A tyrosine sits where a strand of the target emerges from a short, aspartate-rich loop, on the border between the charged and hydrophobic parts of the binding site. The target is a Roadblock/LAMTOR2 domain-containing protein from Pleurotus, and the binder is a 117-residue nanobody.

Target sequence: MSTPEIDHTLSLLSSHRTVLGYVVLSRGHPHGIVRQSGVIFDGEHGRKYAIAIGKIMESVQSSLEDLSDDPNGGDEVRFLRIRTKRHEIMVSPDDKYLLAVLHDPAS

Starting nanobody: QWQLVESGGGLVQAGGSLRLSCTASGFTVDNKLTGWYRQTAGNEREWVAFILGVGYILYADSVKGRFTISRDNAKNTVYLQMNSLKPEDTAVYYCAAISISREVASWGQGTPVTVSS

Here is the predicted structure of the unmutated complex.
């Protein structure tokens, strides 16, 4: 498998009628945008939106780690789903990156 | 090593059902974009269904209402329940998983499905 096959699969995902867009962010601080698709992520407002999603994800993760009595045994976010007034954000974190997909929940 | 193993294919009459399984080893599927593709002779692979997280599922129009994708995280396994099968569904079915962090898309060996009229 190669990087072009990953890009092709993400392109197929973004072409689905209920998908508003996606973004791949580097994990850590600061977040970098590695890949993006969809008008919602275009421009300065789109960039800020993508970065905000990353900050939300890391804040949830940090809060869960703060609950653990074992500094090495804290819980780990595997999936984060946010429903807003306008759409739904699905966040799938992984080691180095996270994938966020925005979709129209009316489907 | 990252592996995906498909099973459950076979020969079935039109109108019948099959359930395909895809078991991953070396990585977990619960937070990955995973799904099924199929390939007929002489054609490019066509996507069939994808699942991401809890309940985010996409289907190709040609299978919507007949096929159901699901995932069992405890078994690290993705399923494709295929109902109301048609001869046009005859293909080799492949499971795929995307790991953005490792820059790897992984494919199984494929499981052939033949639907006779």
């Amino acid at each position: 498998m190669s990087t072009p096959e990953i890009d092709h699969t993400l392109s197929l995902l973004s072409s689905h009628r209920t998908v508003l867009g996606y973004v791949v962010l580097s994990r850590g601080h600061p977040h970098g945008i590695v890949r993006q698709s969809g008008v919602i992520f275009d421009g300065e407002h789109g960039r800020k939106y993508a970065i905000a999603i990353g900050k939300i994800m890391e804040s949830v993760q940090s809060s869960l780690e703060d609950l653990s009595d074992d500094p090495n045994g804290g819980d780990e976010v595997r999936f984060l789903r946010i429903r807003t007034k306008r759409h739904e954000i699905m966040v799938s974190p992984d080691d180095k990156y996270l994938l966020a997909v925005l979709h129209d929940p009316a489907s | 090593q990252w592996q995906l193993v498909e099973s459950g294919g076979g020969l079935v009459q039109a109108g019948g059902s099959l359930r395909l399984s895809c078991t991953a080893s070396g990585f977990t599927v619960d937070n990955k974009l995973t799904g099924w593709y199929r390939q007929t002779a002489g054609n490019e692979r066509e996507w069939v269904a994808f699942i991401l997280g809890v309940g985010y599922i996409l289907y190709a129009d040609s299978v919507k209402g007949r096929f159901t994708i699901s995932r069992d995280n405890a078994k690290n396994t993705v399923y494709l329940q295929m109902n109301s099968l048609k001869p046009e569904d005859t293909a080799v079915y492949y499971c795929a998983a995307i790991s953005i962090s490792r820059e790897v898309a992984s494919w199984g060996q494929g499981t052939p499905v033949t639907v006779s009229s």

Residues are numbered sequentially along each chain, not by an antibody scheme, which makes that tyrosine Tyr97. All structures and binding effects here are computed rather than measured, so they may be mistaken. Each mutant is made from and compared with the reference, the best design so far, beginning with the starting nanobody.

## Leu52 to Tyr

In the Leu52 to Tyr mutant, the binder's predicted hold on the target is about the same. In CDR2, leucine only grazes target Phe79, Ser92, Leu99 and Val101. Tyrosine packs against these and Met90, and hydrogen-bonds to Ser92 and the Leu99 backbone. Binder Trp47 and Phe50 lose contacts with the target helix, perhaps offsetting the gain. Leucine stays.

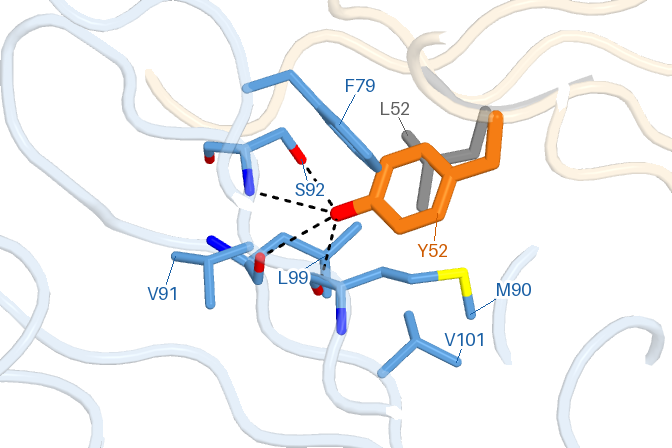
Leu52 to Tyr, with the old side chain gray, the new one orange, and target residues including Phe79, Met90, Ser92 and Leu99 blue. Dashes in these pictures mark polar contacts in a single prediction; the description keeps to bonds found in a majority of the models.

## Ile100 to Gly

Ile100 to Gly is predicted to weaken binding greatly. This CDR3 isoleucine rests against target Val24 and Tyr97, whereas the mutant cannot be placed reliably. Lost hydrophobic contact and a floppier loop are both plausible causes, and isoleucine is kept.

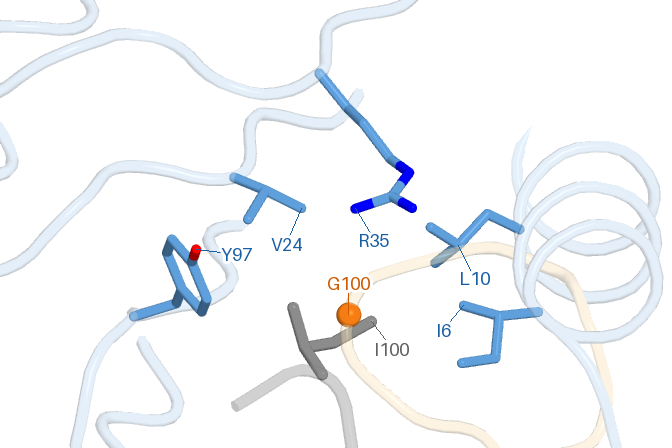
Ile100 to Gly, overlaid on the reference pose near target Ile6, Val24 and Tyr97.

## Asn31 to Val and Val54 to Ile

Relative to the reference, Asn31 to Val with Val54 to Ile hardly alters the modelled association. CDR1 gives up Asn31's hydrogen bonds to target Ser92 and Pro93, and Asp30's salt bridge to target Arg78. In CDR2, Ile54 trades a backbone hydrogen bond to target Arg81 for packing against Arg78 and Phe79, which may compensate. Neither mutation is kept.

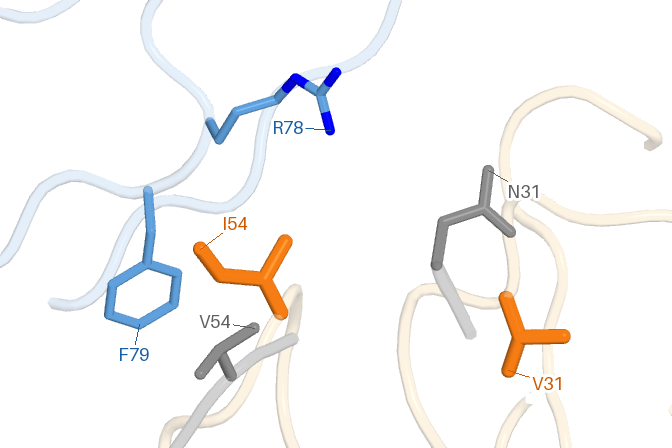
Val54 to Ile and Asn31 to Val, with target Arg78 and Phe79 and the old binder overlaid on the new pose.

## Ser101 to Glu

The likely effect of Ser101 to Glu is that binding gets neither stronger nor weaker. The CDR3 serine hydrogen-bonds to the target backbone from Asp95 to Tyr97. Glutamate loses these bonds and brings its charge near target Asp94 and Asp95, but still lies against Asp94 and Lys96. Extra CDR2 packing may balance the cost. Serine remains.

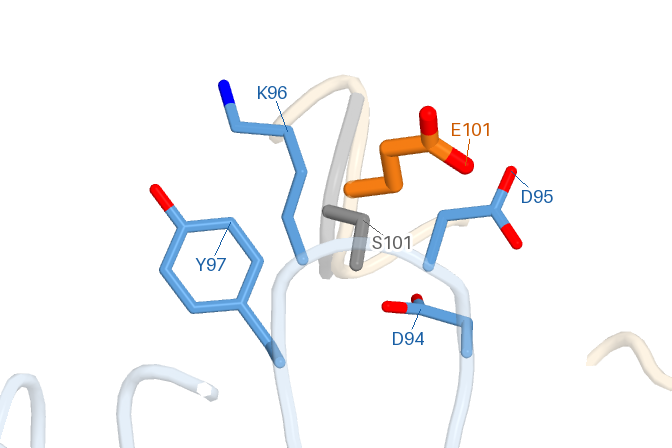
Ser101 to Glu beside target Asp94, Asp95, Lys96 and Tyr97.

## Asn31 to Trp

With Asn31 to Trp, the binder's computed hold is essentially unchanged. Tryptophan finds no lasting contact to replace asparagine's hydrogen bonds. The pose shifts, however, and binder Lys32 reaches target Pro93 and Asp94, suggesting that a neighbour can take over. The reference stands.

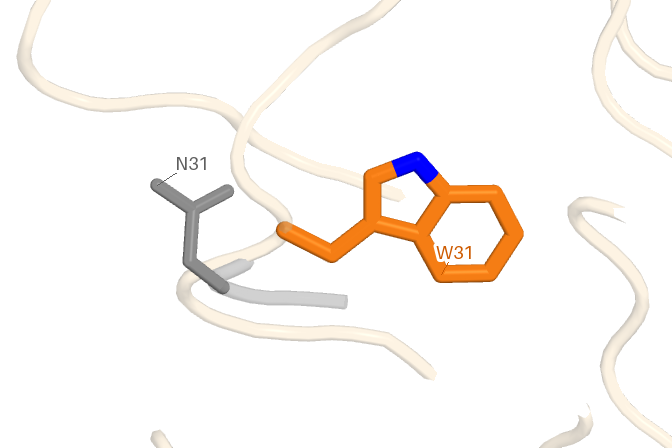
Asn31 to Trp, with the old binder overlaid on the new pose and no target residue near enough to draw.

## Leu58 to Phe

Leu58 to Phe leaves predicted binding much as it was. The larger CDR2 side chain keeps its contact with target His16 and reaches Leu13, while binder Ile100 loses touch with target Val24. The added hydrophobic surface brings no evident net benefit and is not retained.

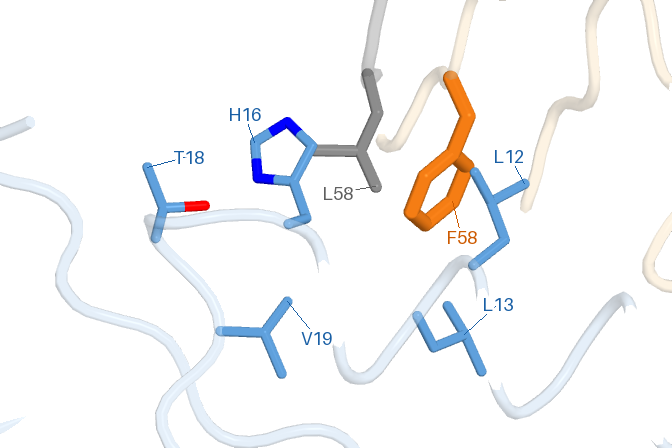
Leu58 to Phe near target Leu12, Leu13 and His16.

## Tyr59 to His

Compared with the reference, Tyr59 to His makes little difference to the computed association. Either ring at this CDR2 position only brushes target His16, so there is probably little to gain or lose. Tyrosine stays.

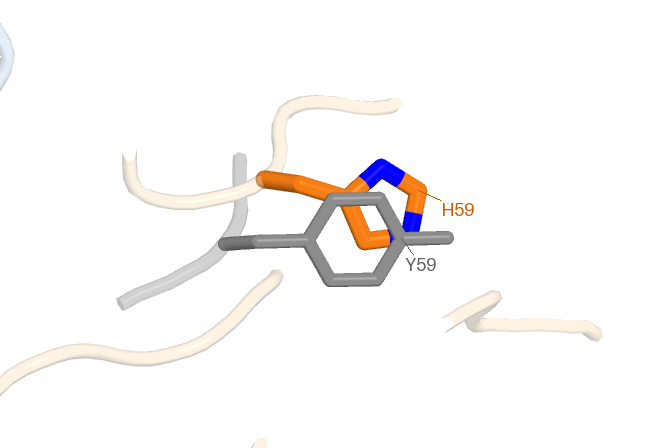
Tyr59 to His, with no target residue close enough to show.

## Val29 to Lys and Glu103 to Leu

The expected effect of Val29 to Lys with Glu103 to Leu is that binding gets much stronger. In CDR3, glutamate scarcely meets the target, whereas leucine settles against its Ile6, Val24 and Tyr97. Such a hydrophobic patch should suit leucine better than a carboxylate, which is costly to strip of water.

In CDR1, Lys29 makes a backbone hydrogen bond to target Arg78 where valine had no stable contact, although binder Asp30 loses its salt bridge. Neither mutation is tested alone, so the gain belongs to the pair, and this mutant becomes the reference.

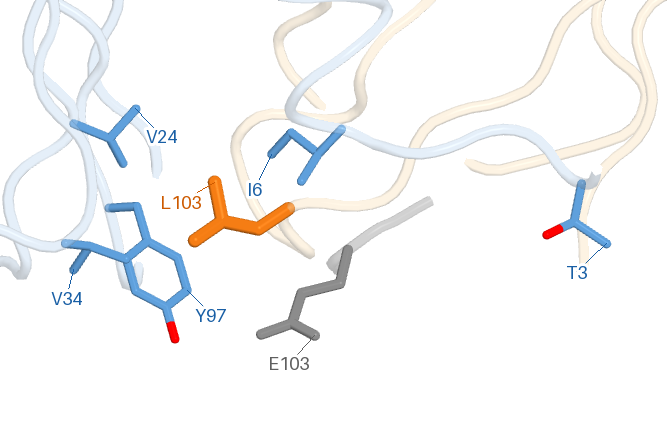
Glu103 to Leu among target Ile6, Val24, Val34 and Tyr97.

## Ser101 to Asp

In the Ser101 to Asp mutant, the modelled grip on the target is about the same. Serine in this reference lies against target Asp94. Aspartate adds packing and hydrogen bonds along that loop, but repulsion from Asp94 and Asp95 may cancel their benefit. It is not carried forward.

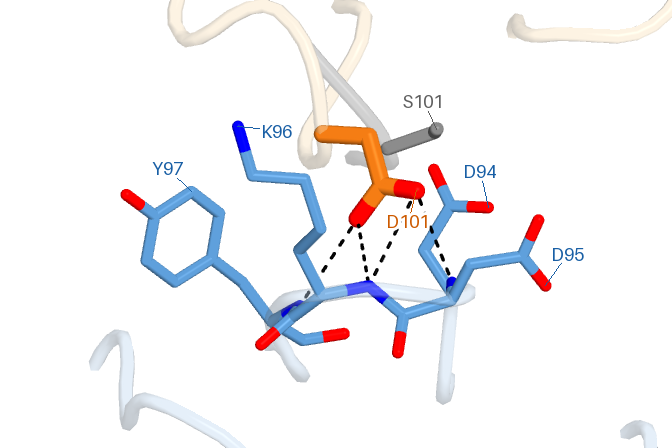
Ser101 to Asp beside target Asp94, Asp95 and Lys96.

## Val54 to Asp and Leu103 to Gly

Val54 to Asp together with Leu103 to Gly weakens predicted binding. Position 54 exchanges contact with target Phe79 for a salt bridge to Arg78, while glycine gives up leucine's packing against target Ile6, Val24 and Tyr97. Uncovering that patch is a plausible cause, though the aspartate may contribute. Both are dropped.

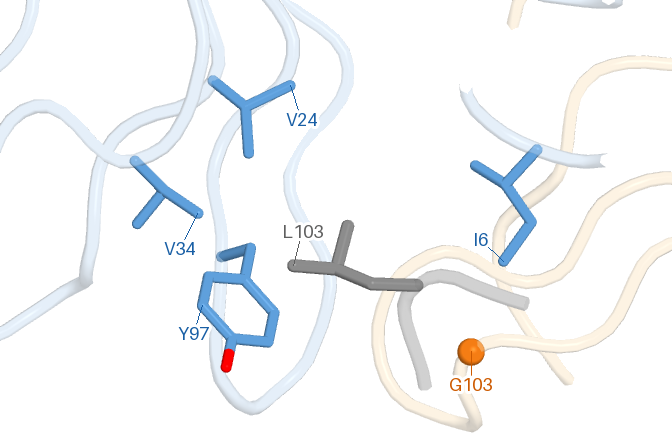
Leu103 to Gly with target Ile6, Val24, Val34 and Tyr97.

## Leu33 to Ile and Leu103 to Gly

Relative to the reference, Leu33 to Ile with Leu103 to Gly weakens the modelled association. Either side chain at CDR1 position 33 touches target Leu99. Gly103 forms a backbone hydrogen bond with target Ser2 but again leaves the hydrophobic patch. Two setbacks sharing this glycine point to the value of Leu103, without isolating it. The reference is unchanged.

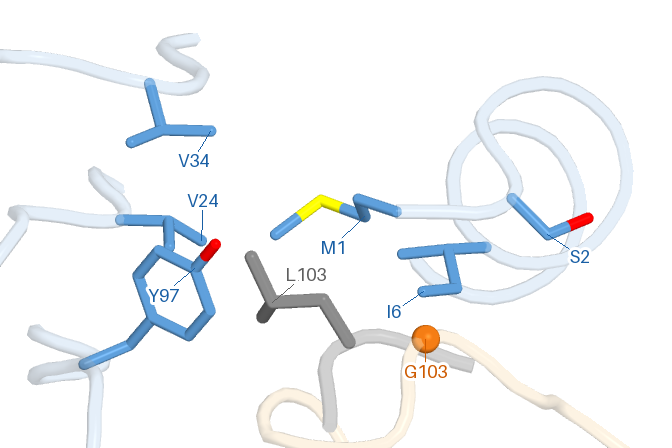
Leu103 to Gly with target Ser2, Ile6, Val24 and Tyr97.

## Gly53 to Pro

The predicted effect of Gly53 to Pro is weaker binding. Proline presses against target Ser92, which glycine only skims, but binder Leu33, Leu52 and Tyr56 lose contacts with target Leu99, Ser92 and Phe79, respectively. Proline's restricted backbone may reshape CDR2 at its neighbours' expense. Glycine is kept.

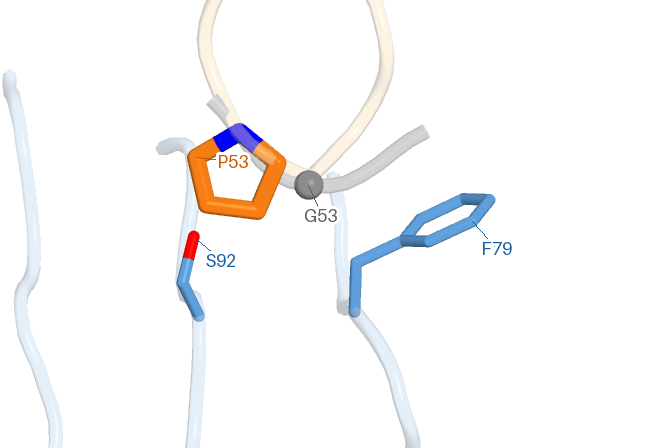
Gly53 to Pro next to target Phe79 and Ser92.

## Gly55 to Thr and Ala105 to Val

With Gly55 to Thr and Ala105 to Val, the binder's computed hold is stronger. In CDR2, glycine hardly reaches target Phe79, while threonine hydrogen-bonds to Arg81 through both backbone and side chain. In CDR3, valine extends alanine's contact with target Ile6 to Glu5. Binder Phe50 also gains packing along that helix. Either mutation could be responsible, and both enter the new reference.

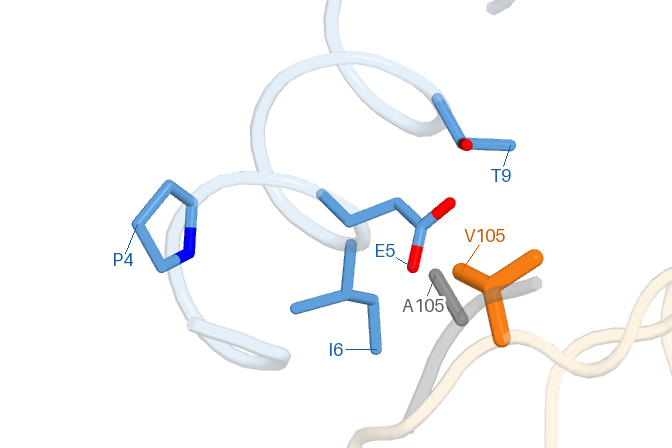
Ala105 to Val near target Glu5, Ile6 and Thr9.

## Lys32 to Ser and Leu52 to Tyr

Lys32 to Ser combined with Leu52 to Tyr sharply weakens predicted binding. In CDR1, serine hydrogen-bonds to target Ser92, which lysine only grazed. Tyrosine again adds hydrogen bonds and packing across the target strands. Elsewhere, binder Thr55 loses its backbone bond to target Arg81, and binder Trp47 and Tyr56 lose some packing.

These contacts do not explain so large a drop. Tyrosine alone was neutral in the starting design, so the cause could be the serine, the combination or the changed background. Neither is kept.

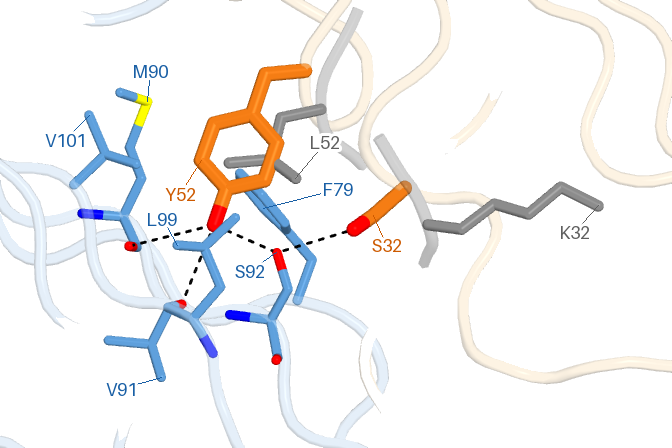
Leu52 to Tyr and Lys32 to Ser with target Phe79, Met90, Ser92 and Leu99.

## Ile98 to Leu

Against the reference, Ile98 to Leu strengthens the predicted association. Both CDR3 side chains contact target Ile6 and Leu10, but leucine no longer leans on Thr9. Binder Lys29 and Asn31 regain hydrogen bonds to target Arg78. Moving the side chain's branch point may let the whole binder seat better, although the local contacts do not establish this. The mutant becomes the reference.

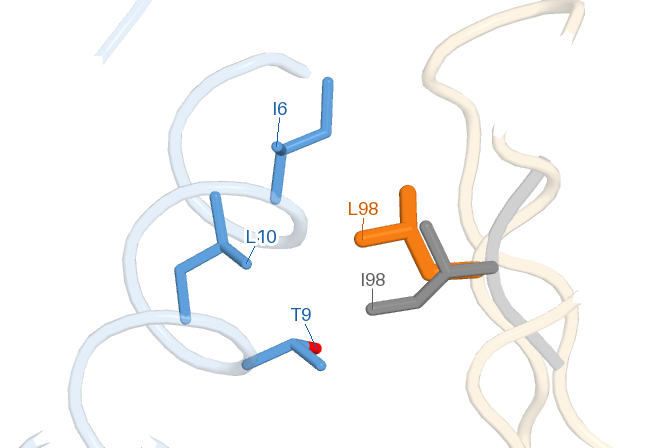
Ile98 to Leu beside target Ile6, Thr9 and Leu10.

## Ser101 to Tyr and Ser106 to Pro

The expected result of Ser101 to Tyr with Ser106 to Pro is far weaker binding. In the reference, Ser101 touches target Asp94 and hydrogen-bonds to Asp95, while binder Ser106 has no consistent partner. The mutant yields no trustworthy pose, so crowding by tyrosine and distortion of CDR3 by proline remain conjectures. Both are discarded.

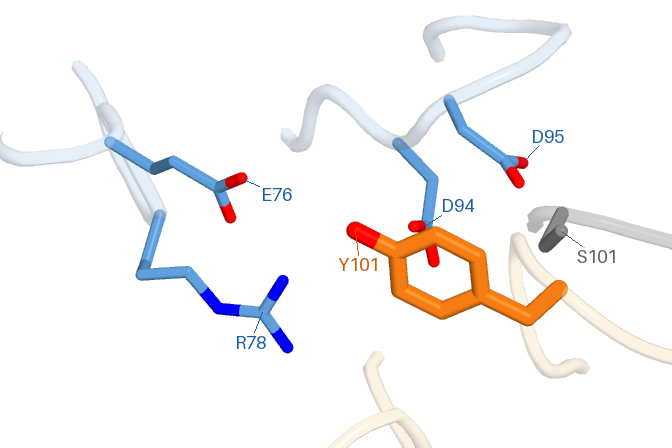
Ser101 to Tyr, overlaid on the reference pose near target Arg78, Asp94 and Asp95.

## What this target wants

The best design carries Val29 to Lys, Gly55 to Thr, Ile98 to Leu, Glu103 to Leu and Ala105 to Val. Its interface is modelled with confidence, and its predicted binding is far stronger than the starting nanobody's.

Final sequence: QWQLVESGGGLVQAGGSLRLSCTASGFTKDNKLTGWYRQTAGNEREWVAFILGVTYILYADSVKGRFTISRDNAKNTVYLQMNSLKPEDTAVYYCAALSISRLVVSWGQGTPVTVSS

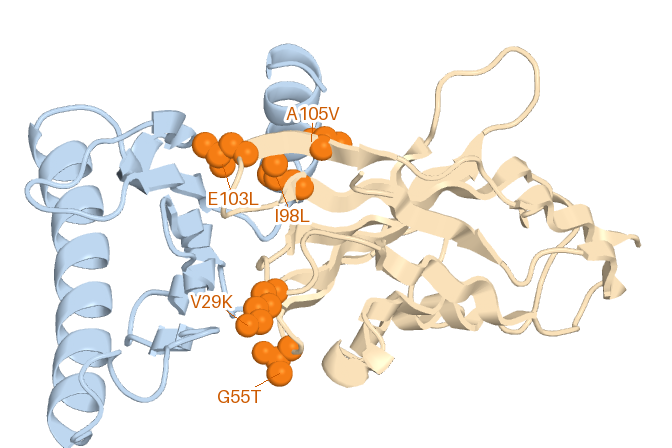
The final complex, with the target pale blue, the binder pale orange and side chains that differ from the start as orange spheres.

The predictions favor aliphatic side chains in CDR3: Leu98 and Val105 against the target helix around Ile6, Ile100 along the strand bearing target Tyr97, and Leu103 over target Val24 and Tyr97. Binder Trp47 and Phe50 cover more of the helix, while Leu52 and Tyr56 cover the strands.

Around this hydrophobic centre, the favored design offers hydrogen bonds: from Thr55 to target Arg81, from Asn31 and the Lys29 backbone to target Arg78, and from Ser101 to target Asp95. Binder positions 31, 58 and 59 tolerate the replacements tried, and 101 accepts acidic side chains, all without clear gain.

The predictions disfavor glycine at binder position 100 and probably 103, proline at 53, and the pairings of Ser32 with Tyr52 and Tyr101 with Pro106. They favor keeping the target's hydrophobic patch covered, and judging each new contact alongside whatever the rest of the binder gives up.